# Designing an antibody Fv against a bacterial HMA domain

The site on this bacterial HMA domain-containing protein posed a largely polar problem. Its helices presented glutamates, asparagines and a histidine, with few hydrophobic side chains among them, so a binder had to compensate for the water it displaced.

Target sequence: MAKDTFSIPNISCGHCVNTIKNELSELEGIKSVEGSPEAKTVDVEWEAPANFDKIKDTLKEINFPAA

Starting Fv: VH: EVQLVESGGGLVQPGGSLRLSCAASGFTFSNVDMNWVRQAPGKGLEWVGEIQSKPAGGTTHYAESVKGRFTISRDDSKNSLYLQMNSLKTEDTAVYYCARGQSPRLLRRGNEGYERPWGQGTTVTVSS VL: DIVMTQTPLSLSVTPGQPASISCKSSQSFLNPALLLFFNWVLQKPGQSPQRLIYEVSNRFSGVPDRFSGSGSGTDFTLKISRVEAEDVGVYYCMQNMGGLTFGQGTKLEIK

The two are predicted to dock like this:
Amino acid sequence: MAKDTFSIPNISCGHCVNTIKNELSELEGIKSVEGSPEAKTVDVEWEAPANFDKIKDTLKEINFPAA
Amino acid sequence: EVQLVESGGGLVQPGGSLRLSCAASGFTFSNVDMNWVRQAPGKGLEWVGEIQSKPAGGTTHYAESVKGRFTISRDDSKNSLYLQMNSLKTEDTAVYYCARGQSPRLLRRGNEGYERPWGQGTTVTVSS
Amino acid sequence: DIVMTQTPLSLSVTPGQPASISCKSSQSFLNPALLLFFNWVLQKPGQSPQRLIYEVSNRFSGVPDRFSGSGSGTDFTLKISRVEAEDVGVYYCMQNMGGLTFGQGTKLEIK
Repeated sequence: MAKDTFSIPNISCGHCVNTIKNELSELEGIKSVEGSPEAKTVDVEWEAPANFDKIKDTLKEINFPAA
Repeated sequence: EVQLVESGGGLVQPGGSLRLSCAASGFTFSNVDMNWVRQAPGKGLEWVGEIQSKPAGGTTHYAESVKGRFTISRDDSKNSLYLQMNSLKTEDTAVYYCARGQSPRLLRRGNEGYERPWGQGTTVTVSS
Repeated sequence: DIVMTQTPLSLSVTPGQPASISCKSSQSFLNPALLLFFNWVLQKPGQSPQRLIYEVSNRFSGVPDRFSGSGSGTDFTLKISRVEAEDVGVYYCMQNMGGLTFGQGTKLEIK
């Protein structure tokens, strides 16, 4: 079980976080996604086959790149 | 193939109750926000409410016109969305559509079949 | 609450002529991530609504290239370069940020 906090400057509202949660949850191996619109962060817990690079690539693909 | 099938519409008197159902298939229902949208005869499309996916928090939000009277729920084990309508008014007469949320990532990879994110609708008539 | 305001509400067009529909949103879409949530919808007579354009400017499969969407910030436009008889119906702008908000609709008719 791995986890990390991603800083995502493009987060501007609760719906942004909702979109990120839904999109990351489609990746196999994602265990939880929690976000803060105020802090512009998302906390992700995962295990294989998910990994740090896949999470970052998905965020970039949906216009919410991690800093 | 993505499908959404609404059911449970009918004729009901003002003050009555009705429960609508939506059966979903062809996608991972539990990861998708779901919505109810309605269209009164001769009128435009009106959002009724949403229920978020479990990953997004599972919360519900409603249009002011139905708040306190309508309740949205979902059963992810049955791929089903529900709308409980209480204290119905004549103004609630409409075709009701269930509508899926979209995945920008999946939509960009292939949009065929996503042009109709709702079913064909079920008709609710509230009249004396 | 997000409000979407369309103009005109009705449009009568000679076949072969262009048409343009405007939508103003109370929500700013200057943040490029928010453009994901802006759509155009067509409801043809006797049919359920269908999306034409997603993410401001992307046509759904099967939508003719005479349809184009554009805009940013609060102002969005749908253009039809040459209107055909099959284009009749009601056009809605729609956002899917925090629910689904629709404009009032623009009825397109053939003159």

All structures and binding effects here were computed, and experiments might show something different. Binder residues are marked HC (heavy chain) or LC (light chain), unmarked residues belong to the target, and numbering runs sequentially along each chain.

At the start, CDR-H3 faced the acidic E23 and E61, CDR-H1 and CDR-H2 covered N18, N22, S25 and E26, and the LC reached N10, S12, H15, T19 and F64.

## 1. HC R105K

HC R105K was predicted to leave complex formation essentially unaffected. The CDR-H3 arginine had formed a salt bridge with E23. The lysine paired with E26 instead, hydrogen-bonded to the E23 backbone and still lay against E61, while HC N31 lost its hydrogen bond to E26. Either cation seemed to suit this acidic patch, and the parent was retained.

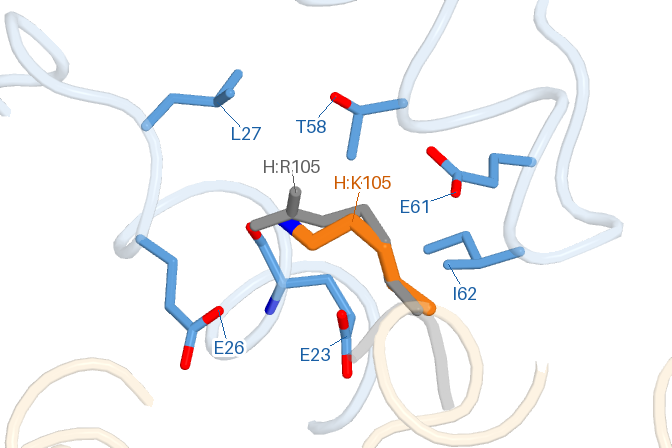
HC R105K near E23, E26 and E61, with the old side chain gray, the new one orange and target residues blue. In every panel, a dashed line is a polar contact in that particular model; the description keeps to bonds found in a majority of the models.

## 2. HC S53M/P104V

Relative to the parent, modelled binding deteriorated with HC S53M/P104V. In CDR-H2, methionine replaced a hydrogen bond to N22 with packing. In CDR-H3, where proline had rested against E23, valine bonded to it through the backbone and touched I62. The salt bridge from HC R105 moved from E23 to E26. Lost polar contacts may have outweighed the new packing, but neither swap was isolated, and both were dropped.

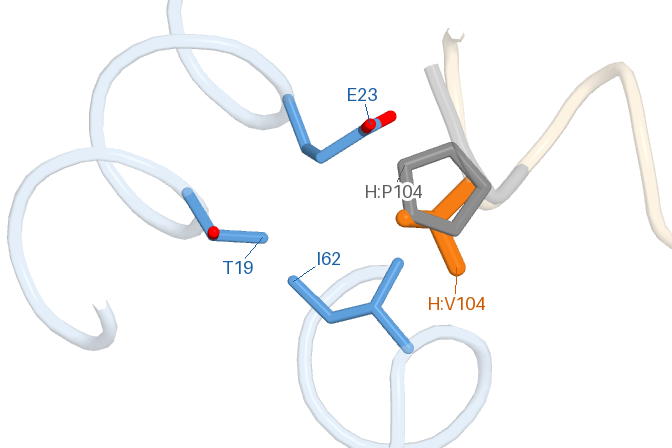
HC P104V beside target T19, E23 and I62.

## 3. HC S53D/R105D

HC S53D/R105D was a strongly affinity-reducing change in the prediction and was discarded. The serine had bonded to N22 and the arginine had paired with E23, but the mutant could not be placed reliably on the target. Repulsion was a plausible cause, since HC R105D would put a carboxylate among glutamates, although the other aspartate may have contributed.

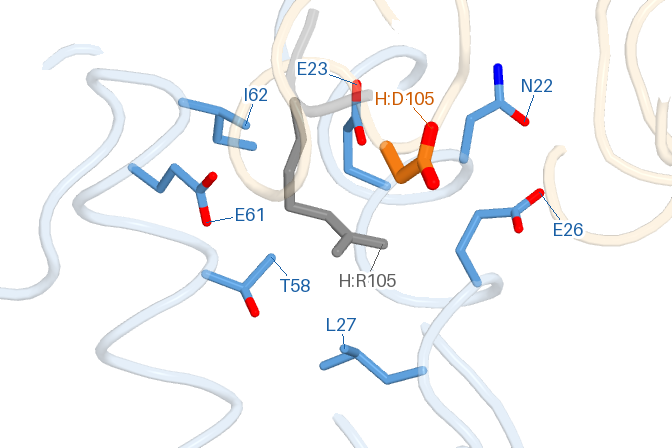
HC R105D laid onto the parent's pose, near target E23, E26 and E61.

## 4. HC R108T/LC G98Q

Given HC R108T/LC G98Q, predicted binding dropped sharply, and the parent stood. HC R108 had hydrogen-bonded to the E61 backbone, and the backbone of LC G98, in CDR-L3, had bonded to H15. No trustworthy arrangement of the mutant complex emerged, so contacts could not show which swap did the damage.

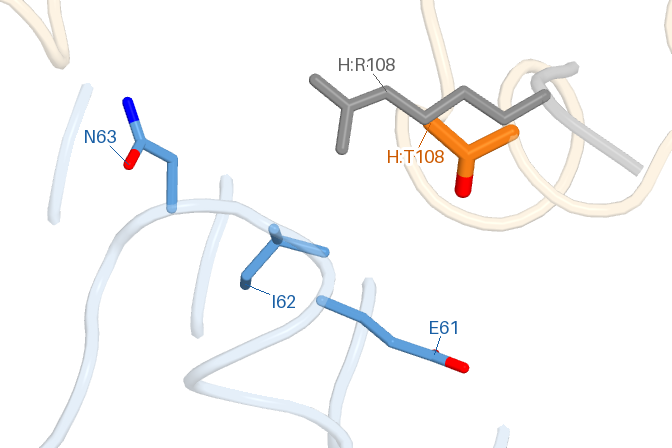
HC R108T with target E61, I62 and N63.

## 5. HC P104Y

In the HC P104Y mutant, the computed association was far weaker than in the parent. Proline had sat against E23, whereas the tyrosine mutant had no dependable binding geometry. Together with the valine-containing mutant, this suggested that the loop benefited from proline's compact shape or restricted backbone. The proline stayed.

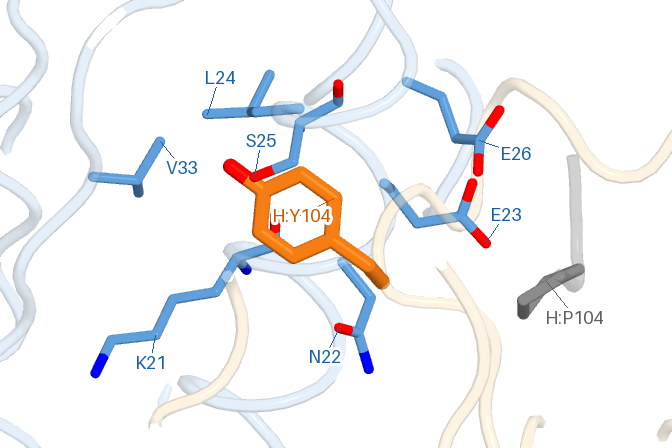
HC P104Y overlaid on the parent's pose, near target N22, E23 and E26.

## 6. HC D33F

HC D33F was predicted to favor complex formation, and this mutant became the parent. The CDR-H1 aspartate had hydrogen-bonded to N18 and N22. Phenylalanine instead lay against K21 and N22, with its backbone bonding to N22.

Nearby, HC Q52 gained hydrogen bonds to N18 and K21, and HC V32 met E26, while the bonds from HC N31 to E26 and from HC S53 to N22 disappeared. The ring probably helped by covering the helix without the cost of burying a charge. Even polar residues such as lysine offer hydrocarbon surface for packing.

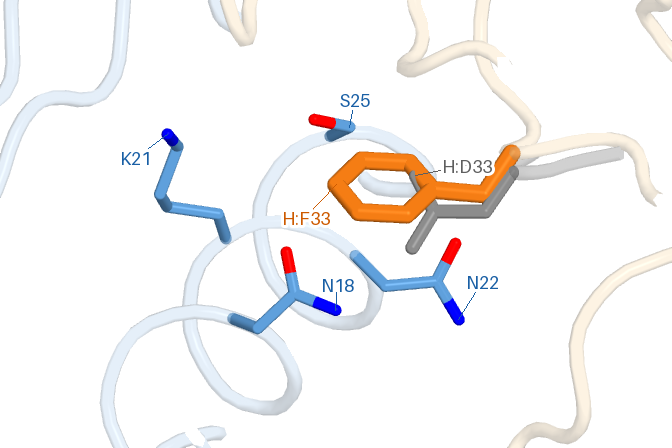
HC D33F, with the old binder laid onto the new pose, near target N18, K21, N22 and S25.

## 7. HC S53F/R109Y

With HC S53F/R109Y, modelled binding deteriorated severely against the new parent. HC S53, which now hydrogen-bonded to S25, gave way to a ring resting on N22 and S25. In CDR-H3, tyrosine reduced the HC R109 salt bridge with E61 to a hydrogen bond. Although HC R105 gained a bridge to E61, CDR-H1 lost contacts with S25 and E26. Crowding, lost charge or both may have been responsible, and the pair was rejected.

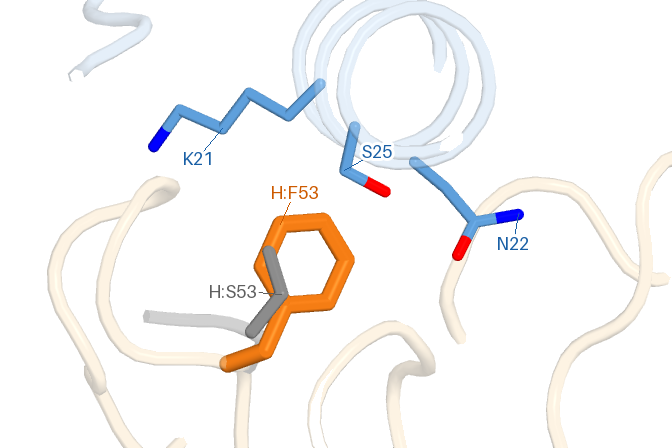
HC S53F facing target K21, N22 and S25.

## 8. HC Q52K

HC Q52K reduced the expected affinity and was not kept. The CDR-H2 glutamine had hydrogen-bonded to N18 and K21, while lysine only grazed N18. An amide can both donate and accept hydrogen bonds, but a charged lysine can only donate, which probably made it a poor partner for the similarly charged K21.

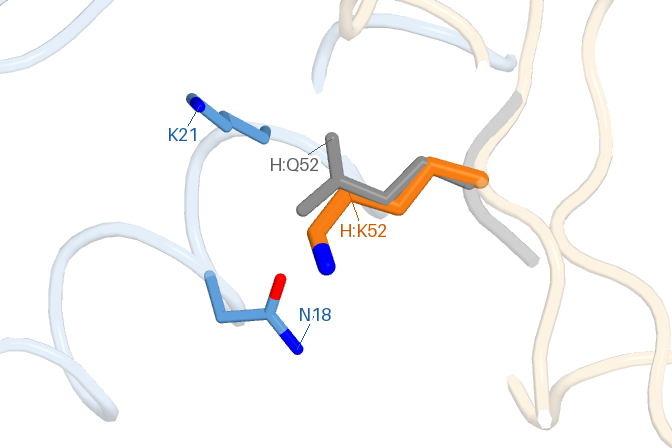
HC Q52K next to target N18 and K21.

## 9. HC R108F/LC G98Y

Predicted binding stayed about level with HC R108F/LC G98Y, leaving the parent in place. Phenylalanine gave up the arginine's bond to the E61 backbone and found no lasting partner. Tyrosine packed against H15, which glycine had only brushed. A loss and a gain may have cancelled. Despite the fourth mutant's result, neither original residue appeared indispensable in this parent.

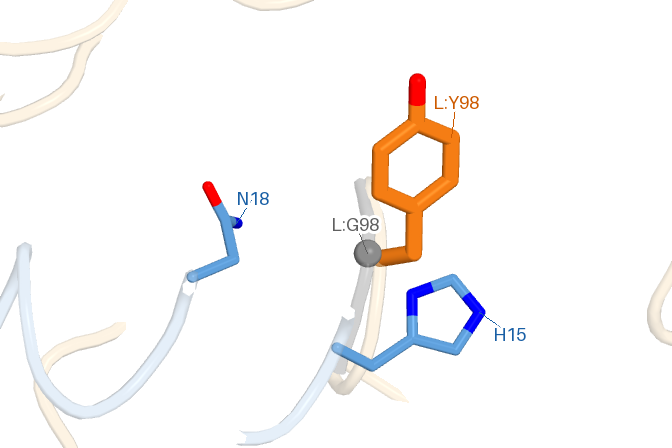
LC G98Y alongside target H15 and N18.

## 10. HC G101K/LC L36Q

The HC G101K/LC L36Q mutant was computed to hold the target more strongly than the parent did, and both swaps were carried forward. In CDR-H3, lysine packed against N22, which glycine had scarcely reached. In CDR-L1, leucine had leaned on I62, and glutamine now hydrogen-bonded to that residue's backbone. Filling a gap and satisfying a backbone polar group were both plausible benefits, but their shares could not be separated.

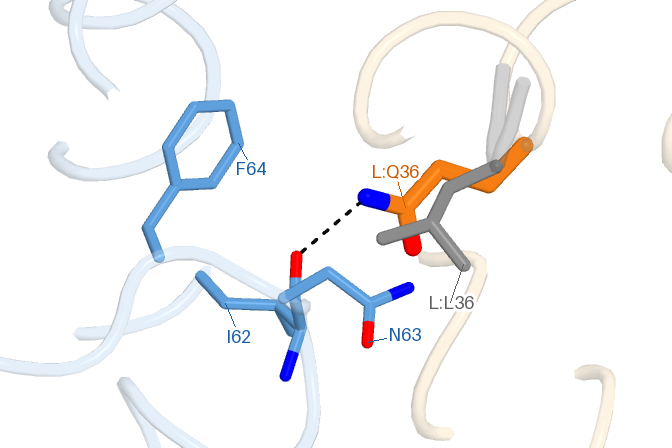
LC L36Q near target I62, N63 and F64.

## 11. HC E115P

HC E115P likely left complex formation unaffected, according to the prediction. Neither glutamate nor proline made sustained contact with the target from this CDR-H3 position, which fitted the neutral result. The parent was unchanged.

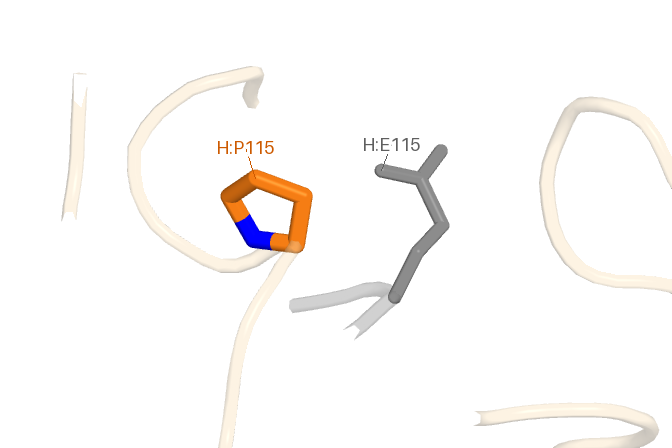
HC E115P, with no target residue close enough to be drawn.

## 12. HC K101G/LC A33P

Modelled binding deteriorated with HC K101G/LC A33P, and the mutant was set aside. Restoring glycine removed most of the contact with N22. In CDR-L1, proline kept alanine's packing against N63 and F64 and added N10, but LC N31 lost its bond to the N10 backbone. The result fitted a useful role for HC K101, though the proline could also have been at fault.

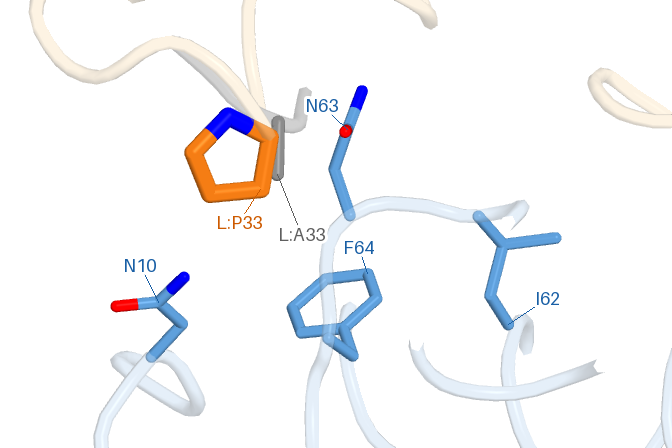
LC A33P among target N10, I62, N63 and F64.

## 13. LC N31L/M97G

LC N31L/M97G was roughly affinity-neutral in the model and was not adopted. Leucine lost asparagine's hydrogen bonds to the N10 backbone and S12. Glycine gave up methionine's packing against H15, and its backbone bonded to T19 instead of N18. Meanwhile HC K101 gained a bond to N18 as HC Q52 lost one. Such rearrangements may have offset the losses, or the original LC contacts may have contributed little.

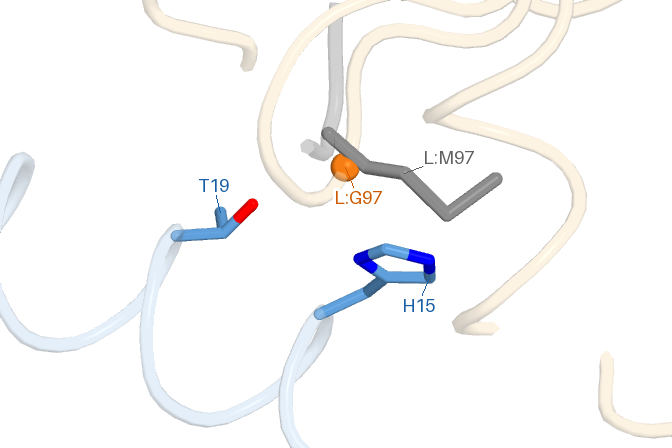
LC M97G beside target H15 and T19.

## 14. HC E115P/LC G99L

Given HC E115P/LC G99L, predicted binding rose, and the mutant became the parent. The proline again stayed clear of the target. In CDR-L3, glycine had made no stable contact, and leucine only skimmed N18. The larger change was at HC K101, which gained hydrogen bonds to N18 and T19 and packed against N18, while HC Q52 released N18.

Because HC E115P alone had been neutral in the same parent, the gain pointed to LC G99L, possibly in concert with the proline. The leucine may have acted indirectly by positioning the lysine.

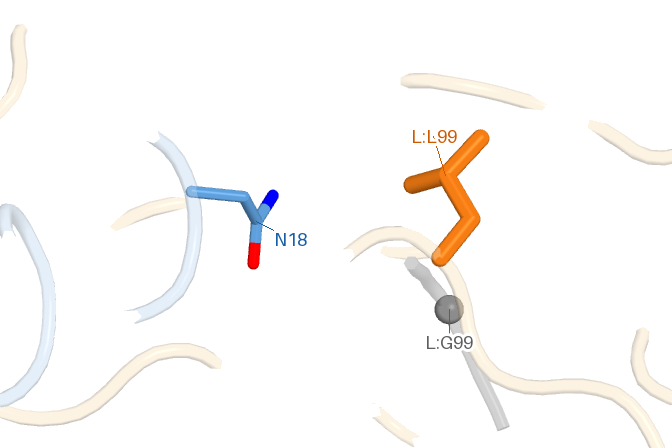
LC G99L near target N18.

## 15. HC F33Y/R109Q

In the HC F33Y/R109Q mutant, the expected association was much weaker than in the parent, so neither swap was kept. Phenylalanine had covered N18, K21 and N22. Tyrosine still touched N22 and hydrogen-bonded to N18, but lost the K21 packing and the backbone bond to N22. HC E50 and HC K101 lost their bonds to N18, as did HC Q52 to K21.

Glutamine, meanwhile, replaced the E61 salt bridge with a hydrogen bond. The added hydroxyl may have disrupted the polar network, but the missing charge was an equally credible cause.

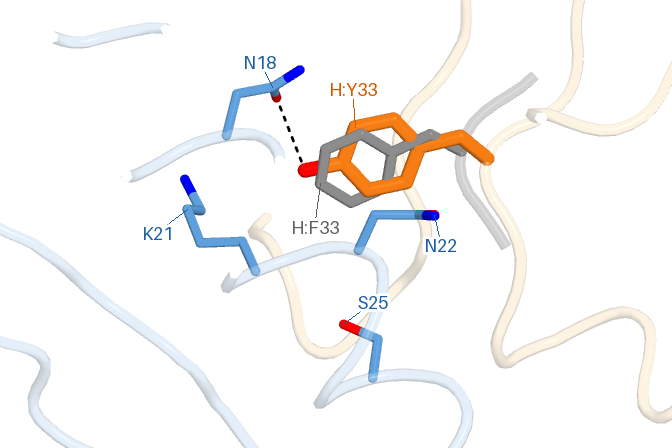
HC F33Y facing target N18, K21, N22 and S25.

## The resulting design

The best design was the fourteenth mutant, which carried HC D33F/G101K/E115P and LC L36Q/G99L. It was predicted to bind far better than the starting Fv, and its interface was modelled with confidence.

Final Fv: VH: EVQLVESGGGLVQPGGSLRLSCAASGFTFSNVFMNWVRQAPGKGLEWVGEIQSKPAGGTTHYAESVKGRFTISRDDSKNSLYLQMNSLKTEDTAVYYCARKQSPRLLRRGNEGYPRPWGQGTTVTVSS VL: DIVMTQTPLSLSVTPGQPASISCKSSQSFLNPALLQFFNWVLQKPGQSPQRLIYEVSNRFSGVPDRFSGSGSGTDFTLKISRVEAEDVGVYYCMQNMGLLTFGQGTKLEIK

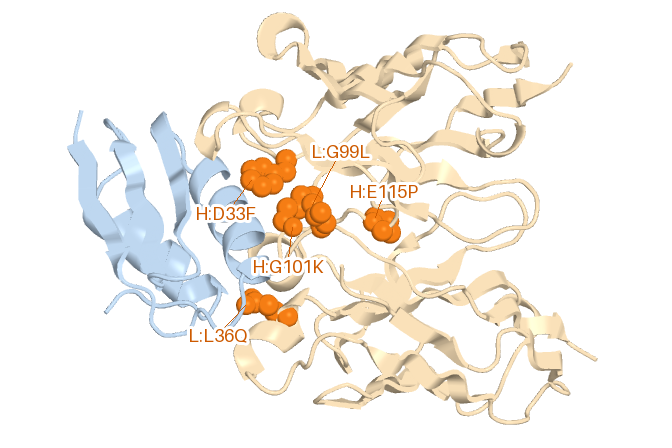
The whole final complex, with the target pale blue, the binder pale orange and side chains that differ from the start as orange spheres.

## What the target wanted

Over N18, K21 and N22, the predictions favored phenylalanine at HC 33, surrounded by hydrogen-bonding partners: glutamine at HC 52 and, on evidence from paired swaps, lysine at HC 101. Leucine at LC 99 appeared to support that arrangement. Glutamine at LC 36, reaching the I62 backbone, also belonged to a favorable pair.

Against E23, E26 and E61, the predictions favored positive charge, with arginine or lysine at HC 105 and arginine at HC 109. Both mutants that neutralized HC 109 fared much worse, although each carried another swap. HC 108, HC 115, LC 31, LC 97 and LC 98 tolerated at least some change.

The clearest swaps to avoid were HC Q52K and HC P104Y. Paired swaps also argued, less directly, against an acid at HC 105, tyrosine at HC 33, and bulky or acidic replacements for HC S53. Overall, the predictions favored a hydrophobic ring on the helix, polar partners around it and cations facing the glutamates.